The target was a DUF1905 domain-containing protein from Rhizobiaceae, and the binder was a nanobody (VHH) of 125 residues.

Target sequence: MSATGQVIRFEAEVIRFDGAGGWHAVFLPDDAASEARFFGRPNALGSIAVIVDVNTSSARTSLFPDKQRQSFLLPLNARLRKDAEITAGDRIAVVLTLID

Starting nanobody: QVQLQESGGGLVQAGGSLRLSCAASGHTDDIYAMGWFRQAPGKEREFVGAISLYGGSTSYADSVKDRFTISRDNAKNTVYLEMNNLKPEDTAVYYCAANGDFASPGLSPSDYDYWGQGTQVTVSS

Predicted starting complex, target first:
């Protein structure tokens, strides 16, 4: 896949969700969510493909829409969290590159 | 490693209803979407519907839209397919699938990494 070139930068707190295997994610703050909506290309489920960079680690994932907050959830899988040395409650700097 | 187990299939009369369940176990913290596919004899496996496990967004094939509903219970790692107003054309083996790659889930079987063994749904006229 090729990137669209749009880069979005923000800080957010890592949240752990109950149930589903201990999912971790951040919510995009309002400005970042607006950029993602404007420049993103959602799939059939409304998700937007991205490359995420946190600290020195990178991964492919998606932004998942969150209608309640008019925003997106950015999942942080176990491998990314281990490589970037992050845990729930951390405030992290995130760089997203929109793709496809 | 994710294991998917479907249940709830069976024989039902046209116009009837049925609820399928799919329980996910194993390393489920890395799945982000679950979907349902079906395969009738002599046909290709076709998309039925999918749900995002983070925001709950759903998508459905046009042929089942307004008759089928996907829901989830994240506490049990379980997704349901509620099928109403069933037609003989809905007869198929129904498969649960899960996306284990963090790319966006799609409508193609190749977008899903984990599969159940299937459950038979037979709709009699």
């Amino acid at each position: 896949m090729s990137a669209t070139g749009q880069v979005i930068r923000f800080e957010a707190e890592v949240i752990r969700f109950d149930g589903a295997g201990g999912w971790h994610a951040v919510f995009l703050p309002d400005d970042a969510a607006s950029e993602a909506r404007f420049f993103g290309r959602p799939n059939a489920l409304g998700s937007i493909a991205v490359i995420v960079d946190v600290n020195t680690s990178s991964a492919r994932t998606s932004l998942f829409p969150d209608k309640q907050r008019q925003s997106f959830l950015l999942p942080l899988n176990a491998r990314l969290r281990k490589d970037a040395e992050i845990t729930a409650g951390d405030r992290i700097a995130v760089v997203l590159t929109l793709i496809d | 490693q994710v294991q998917l187990q479907e249940s709830g299939g069976g024989l039902v009369q046209a116009g009837g209803s049925l609820r399928l369940s799919c329980a996910a176990s194993g390393h489920t913290d890395d799945i982000y979407a679950m979907g349902w596919f079906r395969q009738a004899p002599g046909k290709e496996r076709e998309f039925v519907g999918a749900i995002s496990l983070y925001g709950g967004s759903t998508s459905y094939a046009d042929s089942v839209k307004d008759r089928f509903t996907i829901s989830r219970d994240n506490a049990k790692n379980t997704v349901y397919l509620e099928m109403n107003n069933l037609k003989p054309e809905d007869t198929a083996v129904y498969y649960c699938a899960a996306n284990g790659d963090f790319a966006s889930p799609g409508l193609s079987p190749s977008d899903y990494d984990y599969w159940g063994q299937g459950t038979q749904v037979t709709v009699s006229s």

Numbering runs sequentially along each chain rather than following an antibody scheme, and residues belong to the binder unless labelled as the target's. Every structure and outcome here came from computing and comparing modelled complexes, and none was measured.

The site spanned the target's strands and neighbouring loops. At the start, Tyr32 of CDR1 and Tyr54 of CDR2 shared a hydrophobic surface formed by target Trp23, Phe64, Leu73 and Pro75. CDR3 ran beside a strand, where Phe102 touched target Thr61 and made a backbone hydrogen bond with target Ser62. Ala50 lay against target Leu45, on an adjacent loop.

## Design 1: positions 28, 33 and 102

The binder was changed by Thr28→Ala, Ala33→Ile and Phe102→Trp, and predicted binding was enhanced. Ile33 settled against target Leu45, which alanine had only grazed. Trp102 kept the contacts with target Thr61 and Ser62 and also reached target Arg60. Ala28 made a backbone hydrogen bond to target Trp23, while Pro105 lost one to target Asn43. The larger side chains may have buried more surface, but no replacement could be credited individually. All three were carried forward as the working design.

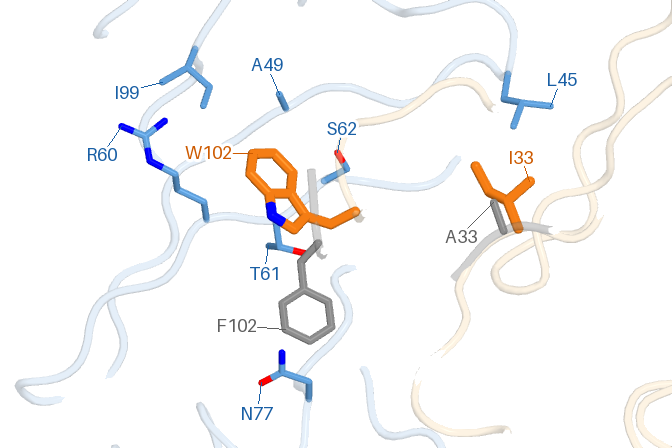
Phe102→Trp and Ala33→Ile near target Leu45, Arg60, Thr61 and Ser62, with old side chains gray, new ones orange and target residues blue. In every panel, a dashed line is a polar contact in that particular model; a bond that most other predictions lack is treated as absent in the text.

## Design 2: positions 52 and 102

Following Ser52→Ile and Trp102→Tyr, predicted affinity rose greatly over the working design. Serine had hardly reached target Phe64, whereas Ile52 lay against both it and target Leu45, a plausible fit for a branched hydrocarbon. Tyr102 still touched target Arg60 and Thr61, without the backbone bond to target Ser62.

The pose also shifted. Ile33 left target Leu45, and hydrogen bonds formed from Asp30 to the backbone of target Ala78, from the Ile31 backbone to target Trp23, and from Tyr54 to target Asp66. The gain may have reflected this whole rearrangement, and both replacements were kept.

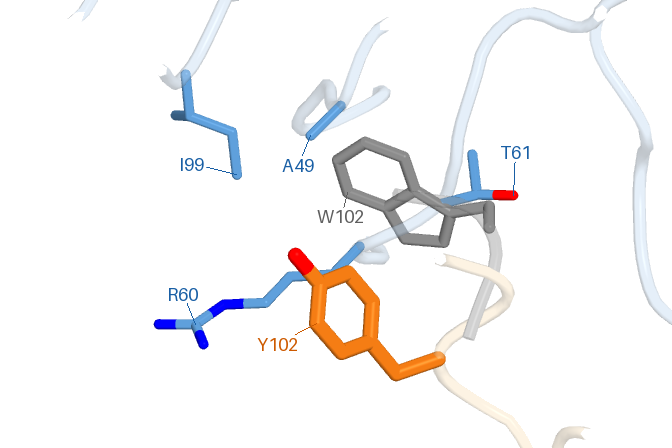
Trp102→Tyr near target Ala49, Arg60, Thr61 and Ile99, with the old binder laid onto the new pose.

## Design 3: position 30

Asp30→Ser, placed in the working design, left predicted binding about where it was. Serine preserved the contact with target Asn77 and the hydrogen bond to the backbone of target Ala78, though it lay less closely against that alanine. Asp29 gained a salt bridge with target Arg81. A small polar group seemed sufficient here, but with no clear advantage, Asp30 stayed.

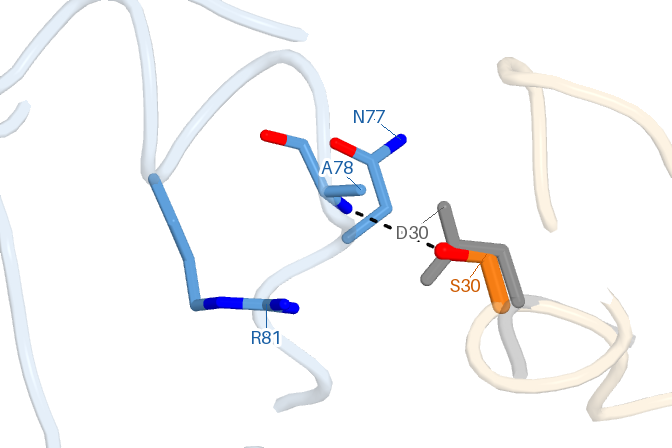
Asp30→Ser beside target Asn77, Ala78 and Arg81.

## Design 4: position 28

Compared with the working design, the binder carrying Ala28→Thr showed a gain in predicted affinity. Alanine had skimmed target Gly21, and the restored threonine only skimmed target Gly21 and Trp23. Farther away, Ser104 gained a hydrogen bond to target Ser62. The local contacts explained little, so the effect may have been indirect. This became the working design.

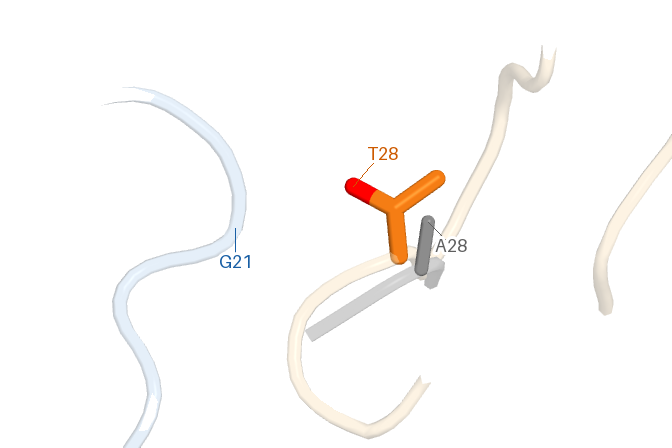
Ala28→Thr near target Gly21.

## Design 5: positions 54 and 59

With Tyr54→Ala and Ser59→Arg came a large impairment of predicted binding. Tyr54 had nestled among target Phe17, Trp23, Phe27 and Leu73 and hydrogen-bonded to target Asp66. Alanine, lacking both ring and hydroxyl, managed only faint contact with target Trp23 and Leu73. Arg59 stayed beside target Leu45 and bonded to the backbone of target Ala44.

In CDR3, two hydrogen bonds disappeared, from the Asp101 backbone to target Asn77 and from Tyr102 to target Arg60. Emptying the aromatic pocket was a plausible cost, but it could not be separated from the arginine's effect. Neither replacement was kept.

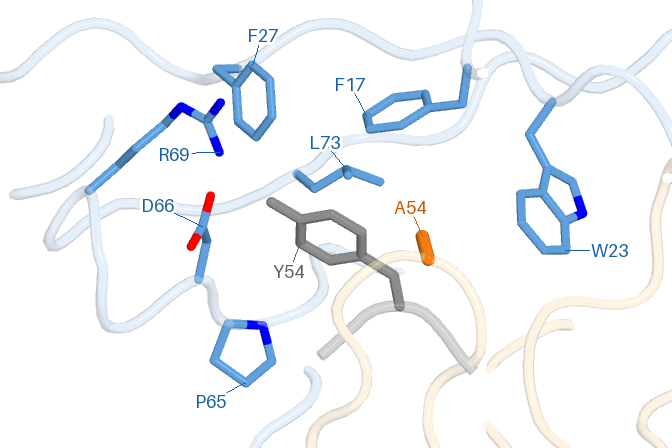
Tyr54→Ala among target Phe17, Trp23, Phe27, Asp66 and Leu73.

## Design 6: positions 32 and 57

Predicted affinity fell sharply after Tyr32→Phe and Ser57→Ile. Phe32 still met target Trp23 and Phe64, but touched target Leu73 instead of Pro75. Ser57 had hydrogen-bonded to the backbone of target Leu45, and isoleucine, with no hydroxyl, lay against target Pro65 and Lys67 instead.

Asp101 lost both its bond to target Asn77 and its salt bridge with target Arg79, and Tyr102 lost its bond to target Arg60. The new hydrophobic contacts apparently did not make up for the polar ones, and the working design stood.

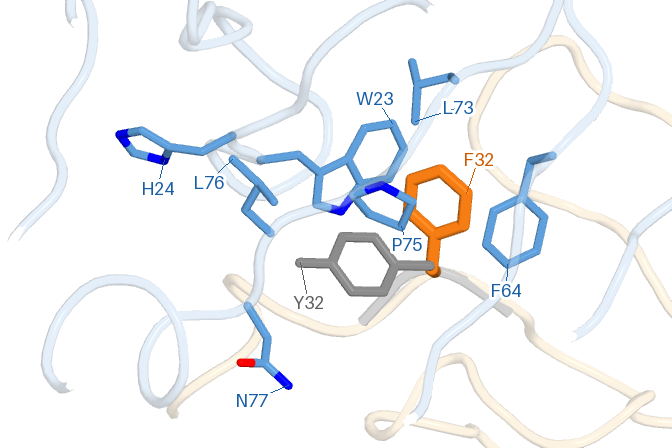
Tyr32→Phe near target Trp23, Phe64, Leu73 and Pro75.

## Design 7: position 59

On its own, Ser59→Arg shifted predicted binding very unfavorably. Serine had fitted against target Ala44 and Leu45, whereas arginine retained only the leucine contact. Asp101 again lost its links to target Asn77 and Arg79. A long, charged side chain beside this nonpolar loop may have disturbed how the whole binder sat. Ser59 stayed, and the result meant that design 5 could not be blamed on Ala54 alone.

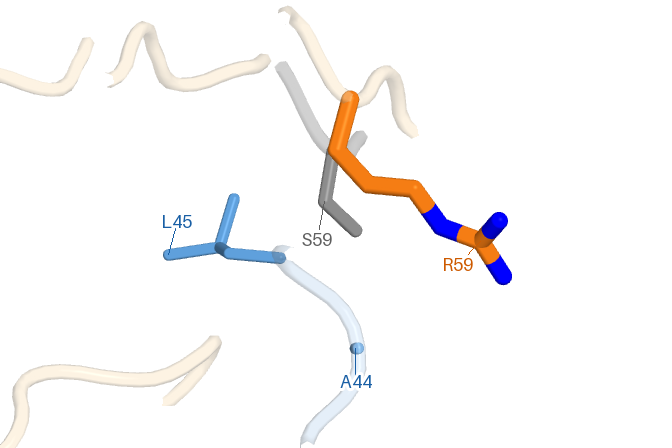
Ser59→Arg beside target Ala44 and Leu45.

## Design 8: position 103

The binder carrying Ala103→His showed a large loss of predicted affinity against the working design. The alanine backbone had hydrogen-bonded to target Ser62, which histidine merely brushed. Asp101 and Tyr102 also lost their polar links to target Asn77, Arg79 and Arg60. The ring may have been too bulky for CDR3 to hold its position along the strand, and Ala103 was retained.

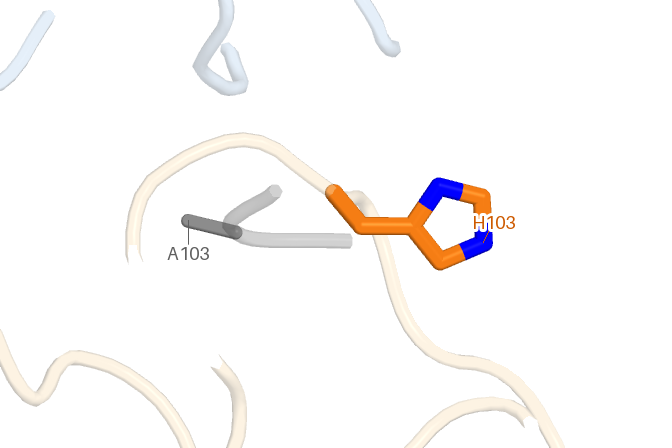
Ala103→His with the old binder laid onto the new pose and no target residue close enough to be drawn.

## Design 9: positions 57, 100 and 105

The binder was changed by Ser57→Val, Gly100→Glu and Pro105→Ser, and predicted binding was badly impaired. Valine gave up the hydrogen bond to the backbone of target Leu45. Position 100 made no consistent target contact before or after. Pro105 had rested against target Leu45 and Ser47, with a backbone bond to target Asn43, while serine made only glancing contacts.

The polar links of Asp101 and Tyr102 were lost too. Glycine and proline both shape a backbone, so CDR3 may have changed form, though the causes could not be separated. None was kept.

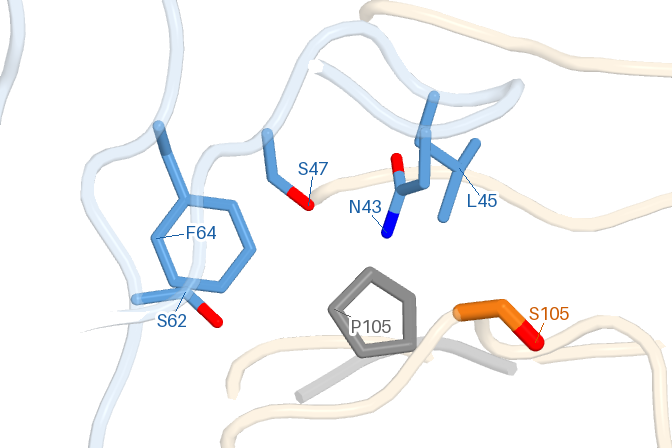
Pro105→Ser near target Asn43, Leu45 and Ser47.

## Design 10: positions 50 and 105

After Ala50→Trp and Pro105→Tyr, predicted affinity dropped far below that of the working design. Trp50 met target Asn43 and Leu45, where alanine had scarcely touched the leucine. Tyr105 reached target Asn43 and Ala49 but lacked proline's backbone bond and its fit against target Leu45 and Ser47. Tyr102 lost its bond to target Arg60. Two large rings may have crowded the same target loop, and both were discarded.

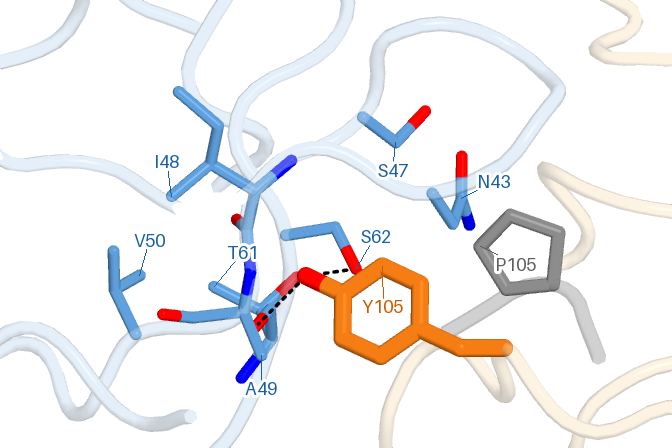
Pro105→Tyr near target Asn43, Ser47, Ala49 and Ser62.

## Design 11: positions 32 and 105

Tyr32→Phe and Pro105→Ser, placed together in the working design, strongly disfavored predicted binding. Phe32 again traded target Pro75 for Leu73, and Ser105 again only grazed target Asn43 and Leu45. Tyr54 lost touch with target Phe27, and Asp101 with target Asn77 and Arg79. Both replacements had now appeared twice in designs predicted to be much weaker, which was suggestive, although neither had been isolated. The working design stood.

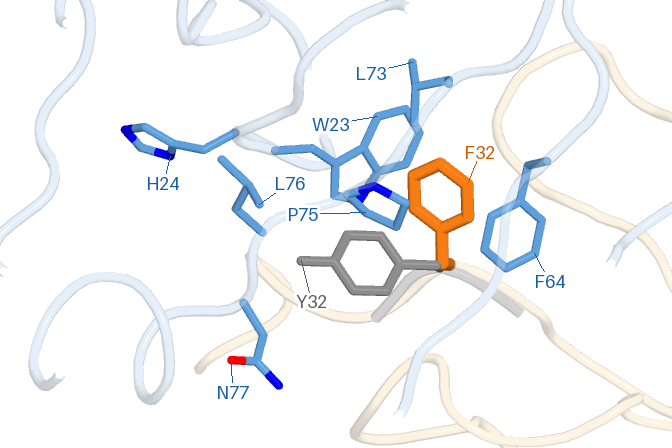
Tyr32→Phe beside target Trp23, Phe64, Leu73 and Pro75.

## Design 12: positions 51 and 103

Relative to the working design, the binder with Ile51→Leu and Ala103→Gln lost a great deal of predicted affinity. Position 51 went from faint contact with target Leu45 to none that persisted. Gln103 kept the backbone bond to target Ser62 and added contact with target Thr61. However, Tyr102 lost that threonine, and Pro105 came away from target Leu45 and Ser47. The longer side chain may have displaced its neighbours. Neither replacement was kept.

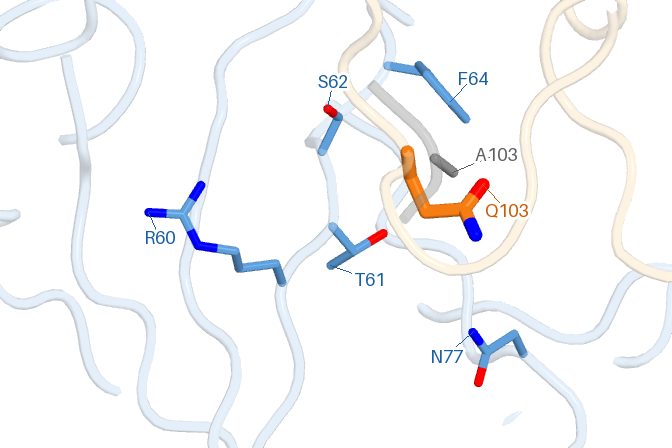
Ala103→Gln near target Arg60, Thr61, Ser62 and Phe64.

## Design 13: positions 53 and 102

The replacements Leu53→Gln and Tyr102→Glu impaired predicted binding. Gln53 lay against target Trp23, as leucine had. Glu102 formed a salt bridge with target Arg60 but gave up the ring's contact with target Thr61, and Ser104 lost its bond to target Ser62. Pairing charges may not have repaid the lost aromatic surface, or the more polar glutamine may have suited the tryptophan less. Leu53 and Tyr102 remained.

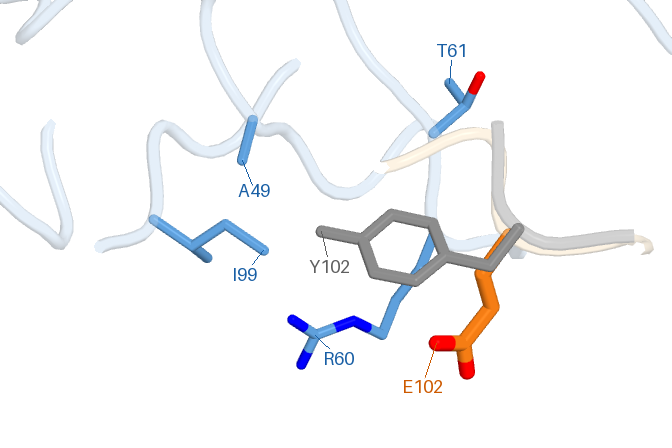
Tyr102→Glu near target Ala49, Arg60, Thr61 and Ile99.

## Design 14: positions 31, 32 and 59

Predicted affinity decreased steeply following Ile31→Tyr, Tyr32→Gln and Ser59→Arg. Tyr31 lost the backbone bond to target Trp23, while Gln32 still touched target Trp23, Phe64 and Pro75. Arg59 bonded to the backbone of target Ala44, and Asp101 lost its two links. Because the arginine had caused a large predicted loss alone, this said little about the CDR1 replacements. None was carried forward.

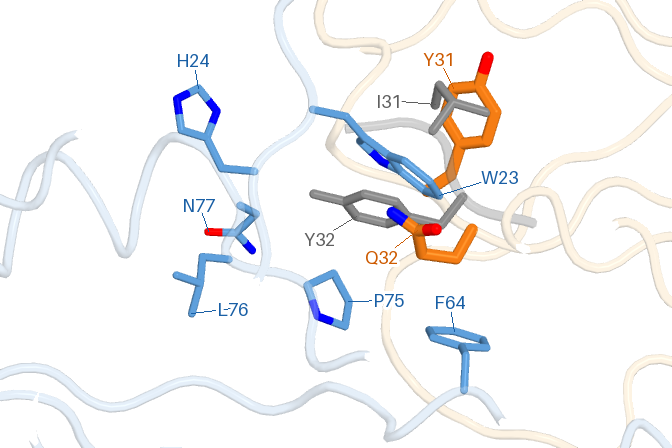
Tyr32→Gln and Ile31→Tyr near target Trp23, Phe64, Pro75 and Asn77.

## Design 15: positions 54, 59 and 102

Introducing Tyr54→Pro, Ser59→Tyr and Tyr102→Trp shifted predicted binding far in the unfavorable direction. Pro54 touched target Phe17, Trp23 and Leu73 but no longer reached target Phe27 or Asp66. Tyr59 bonded to the backbone of target Leu45, while Ile52 and Pro105 lost contact with that leucine, perhaps through crowding. Trp102 still lay against target Arg60, without the hydrogen bond or the contact with target Thr61. With several regions disturbed, no single cause stood out, and all three were dropped.

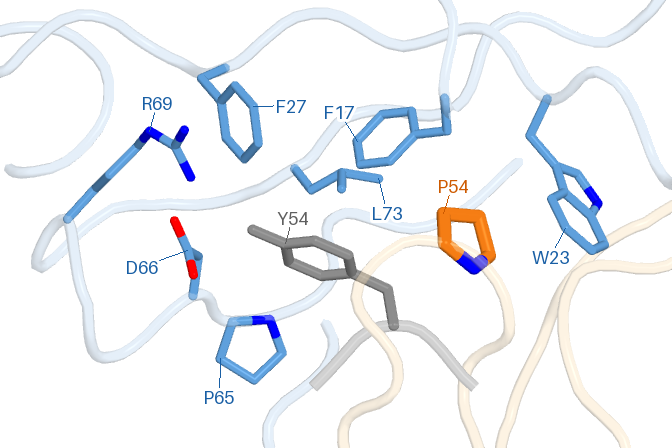
Tyr54→Pro among target Phe17, Trp23, Phe27, Asp66 and Leu73.

## Design 16: positions 28, 29 and 103

Compared with the working design, the binder carrying Thr28→Ser, Asp29→Tyr and Ala103→Asn showed a large loss of predicted affinity. Ser28 made no lasting contact, while Tyr29 turned a slight touch into packing against target Gly21 and a backbone bond to target Trp23. Asn103 kept its bond to target Ser62, added one to target Thr61 and reached target Phe64.

Yet Asp101, Tyr102 and Pro105 lost contacts with target Asn77, Thr61 and Ser47, respectively. As with glutamine, gains at position 103 may have come at its neighbours' expense. The working design stood.

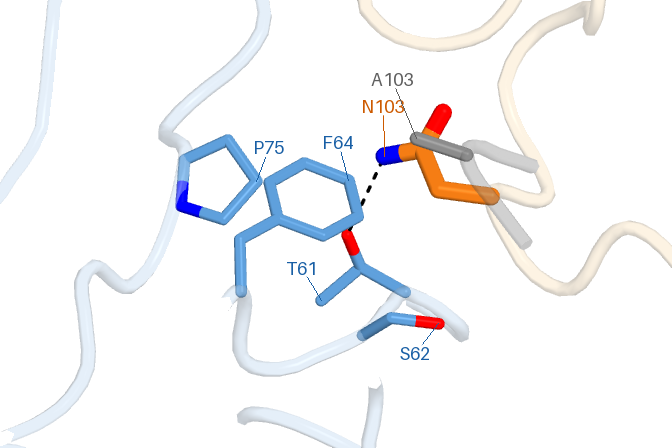
Ala103→Asn beside target Thr61, Ser62, Phe64 and Pro75.

## Design 17: positions 31 and 101

The binder was changed by Ile31→Phe and Asp101→Trp, and predicted binding suffered greatly. Phe31 preserved the backbone bond to target Trp23. Trp101 lay against target Asn77 without the hydrogen bond and, being uncharged, could not form the salt bridge with target Arg79. Tyr102, Ser104 and Pro105 also lost contacts. This pointed to the tryptophan unsettling CDR3, though it was not tested alone. Neither replacement was kept.

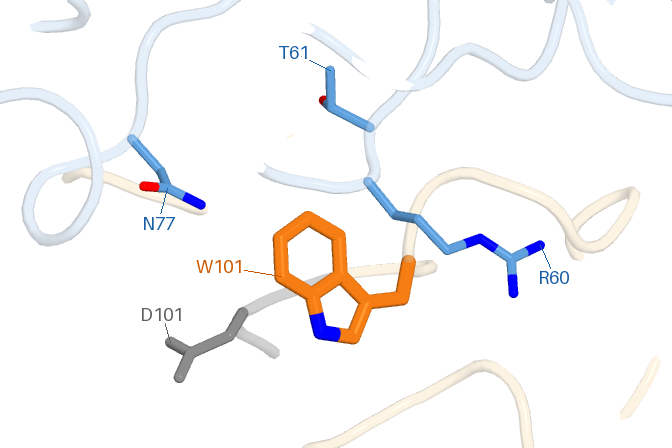
Asp101→Trp near target Arg60, Thr61 and Asn77, with the old binder laid onto the new pose.

## Design 18: positions 54 and 101

Following Tyr54→Phe and Asp101→Ser, predicted affinity decreased. Phe54 filled the same pocket but had no hydroxyl for target Asp66. Ser101 kept the backbone bond to target Asn77 and lost the salt bridge with target Arg79. Tyr102 also left target Thr61, and Ser104 lost its bond to target Ser62. Keeping the ring and the backbone bond may explain why the loss was milder than with other replacements at these positions. Neither was adopted.

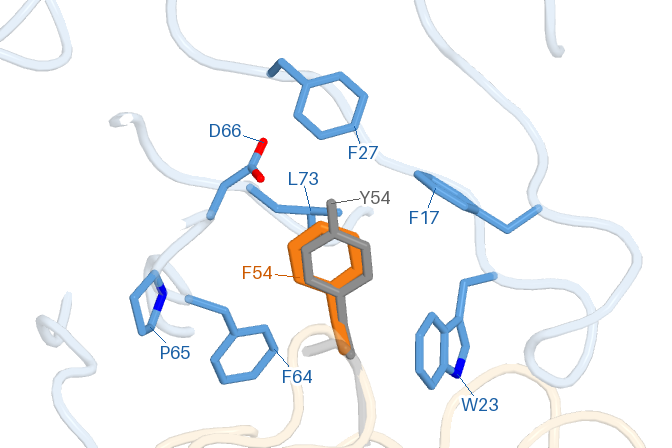
Tyr54→Phe among target Phe17, Trp23, Phe27, Asp66 and Leu73.

## What the target favored

Design 4 was the best overall, with a confidently modelled interface and predicted binding far better than the start. Since position 28 had returned to threonine, it differed only by Ala33→Ile, Ser52→Ile and Phe102→Tyr.

Final sequence: QVQLQESGGGLVQAGGSLRLSCAASGHTDDIYIMGWFRQAPGKEREFVGAIILYGGSTSYADSVKDRFTISRDNAKNTVYLEMNNLKPEDTAVYYCAANGDYASPGLSPSDYDYWGQGTQVTVSS

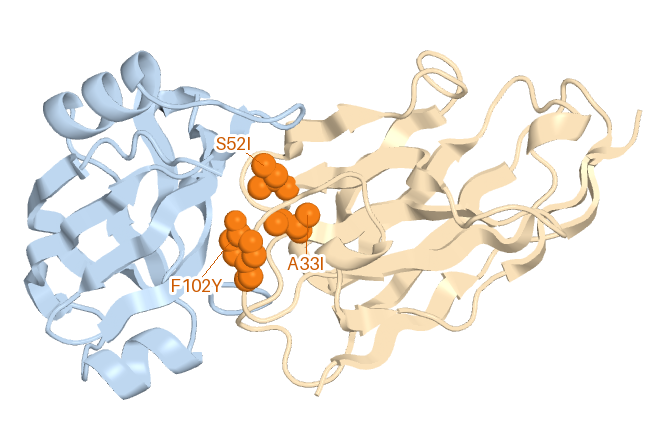
The whole final complex, with the target pale blue, the binder pale orange and side chains that differ from the start as orange spheres.

The predictions favored a hydrophobic centre with polar contacts around it. Ile33 and Ile52 met target Phe64, with Ile52 also reaching target Leu45, while Tyr32 and Leu53 lay against target Trp23. Position 54 was best served by tyrosine, offering a ring to the pocket and a hydroxyl to target Asp66. At the edge, position 30 accepted aspartate or serine.

In CDR3, the predictions favored an acidic residue at 101 for target Arg79, tyrosine at 102 for target Arg60 and Thr61, alanine at 103 and serine at 104 beside target Ser62, and proline at 105 by target Asn43 and Leu45. Small serines at 57 and 59 suited the loop around that leucine.

The clearest things to avoid were arginine at 59 and histidine at 103, each predicted to be very costly alone. Combined replacements also argued, less directly, against other bulky residues at those positions or at 50, and against removing Ser57, Pro105 or the ring at 54. New local contacts were a poor guide when the modelled hold of Asp101, Tyr102 or Pro105 loosened in exchange.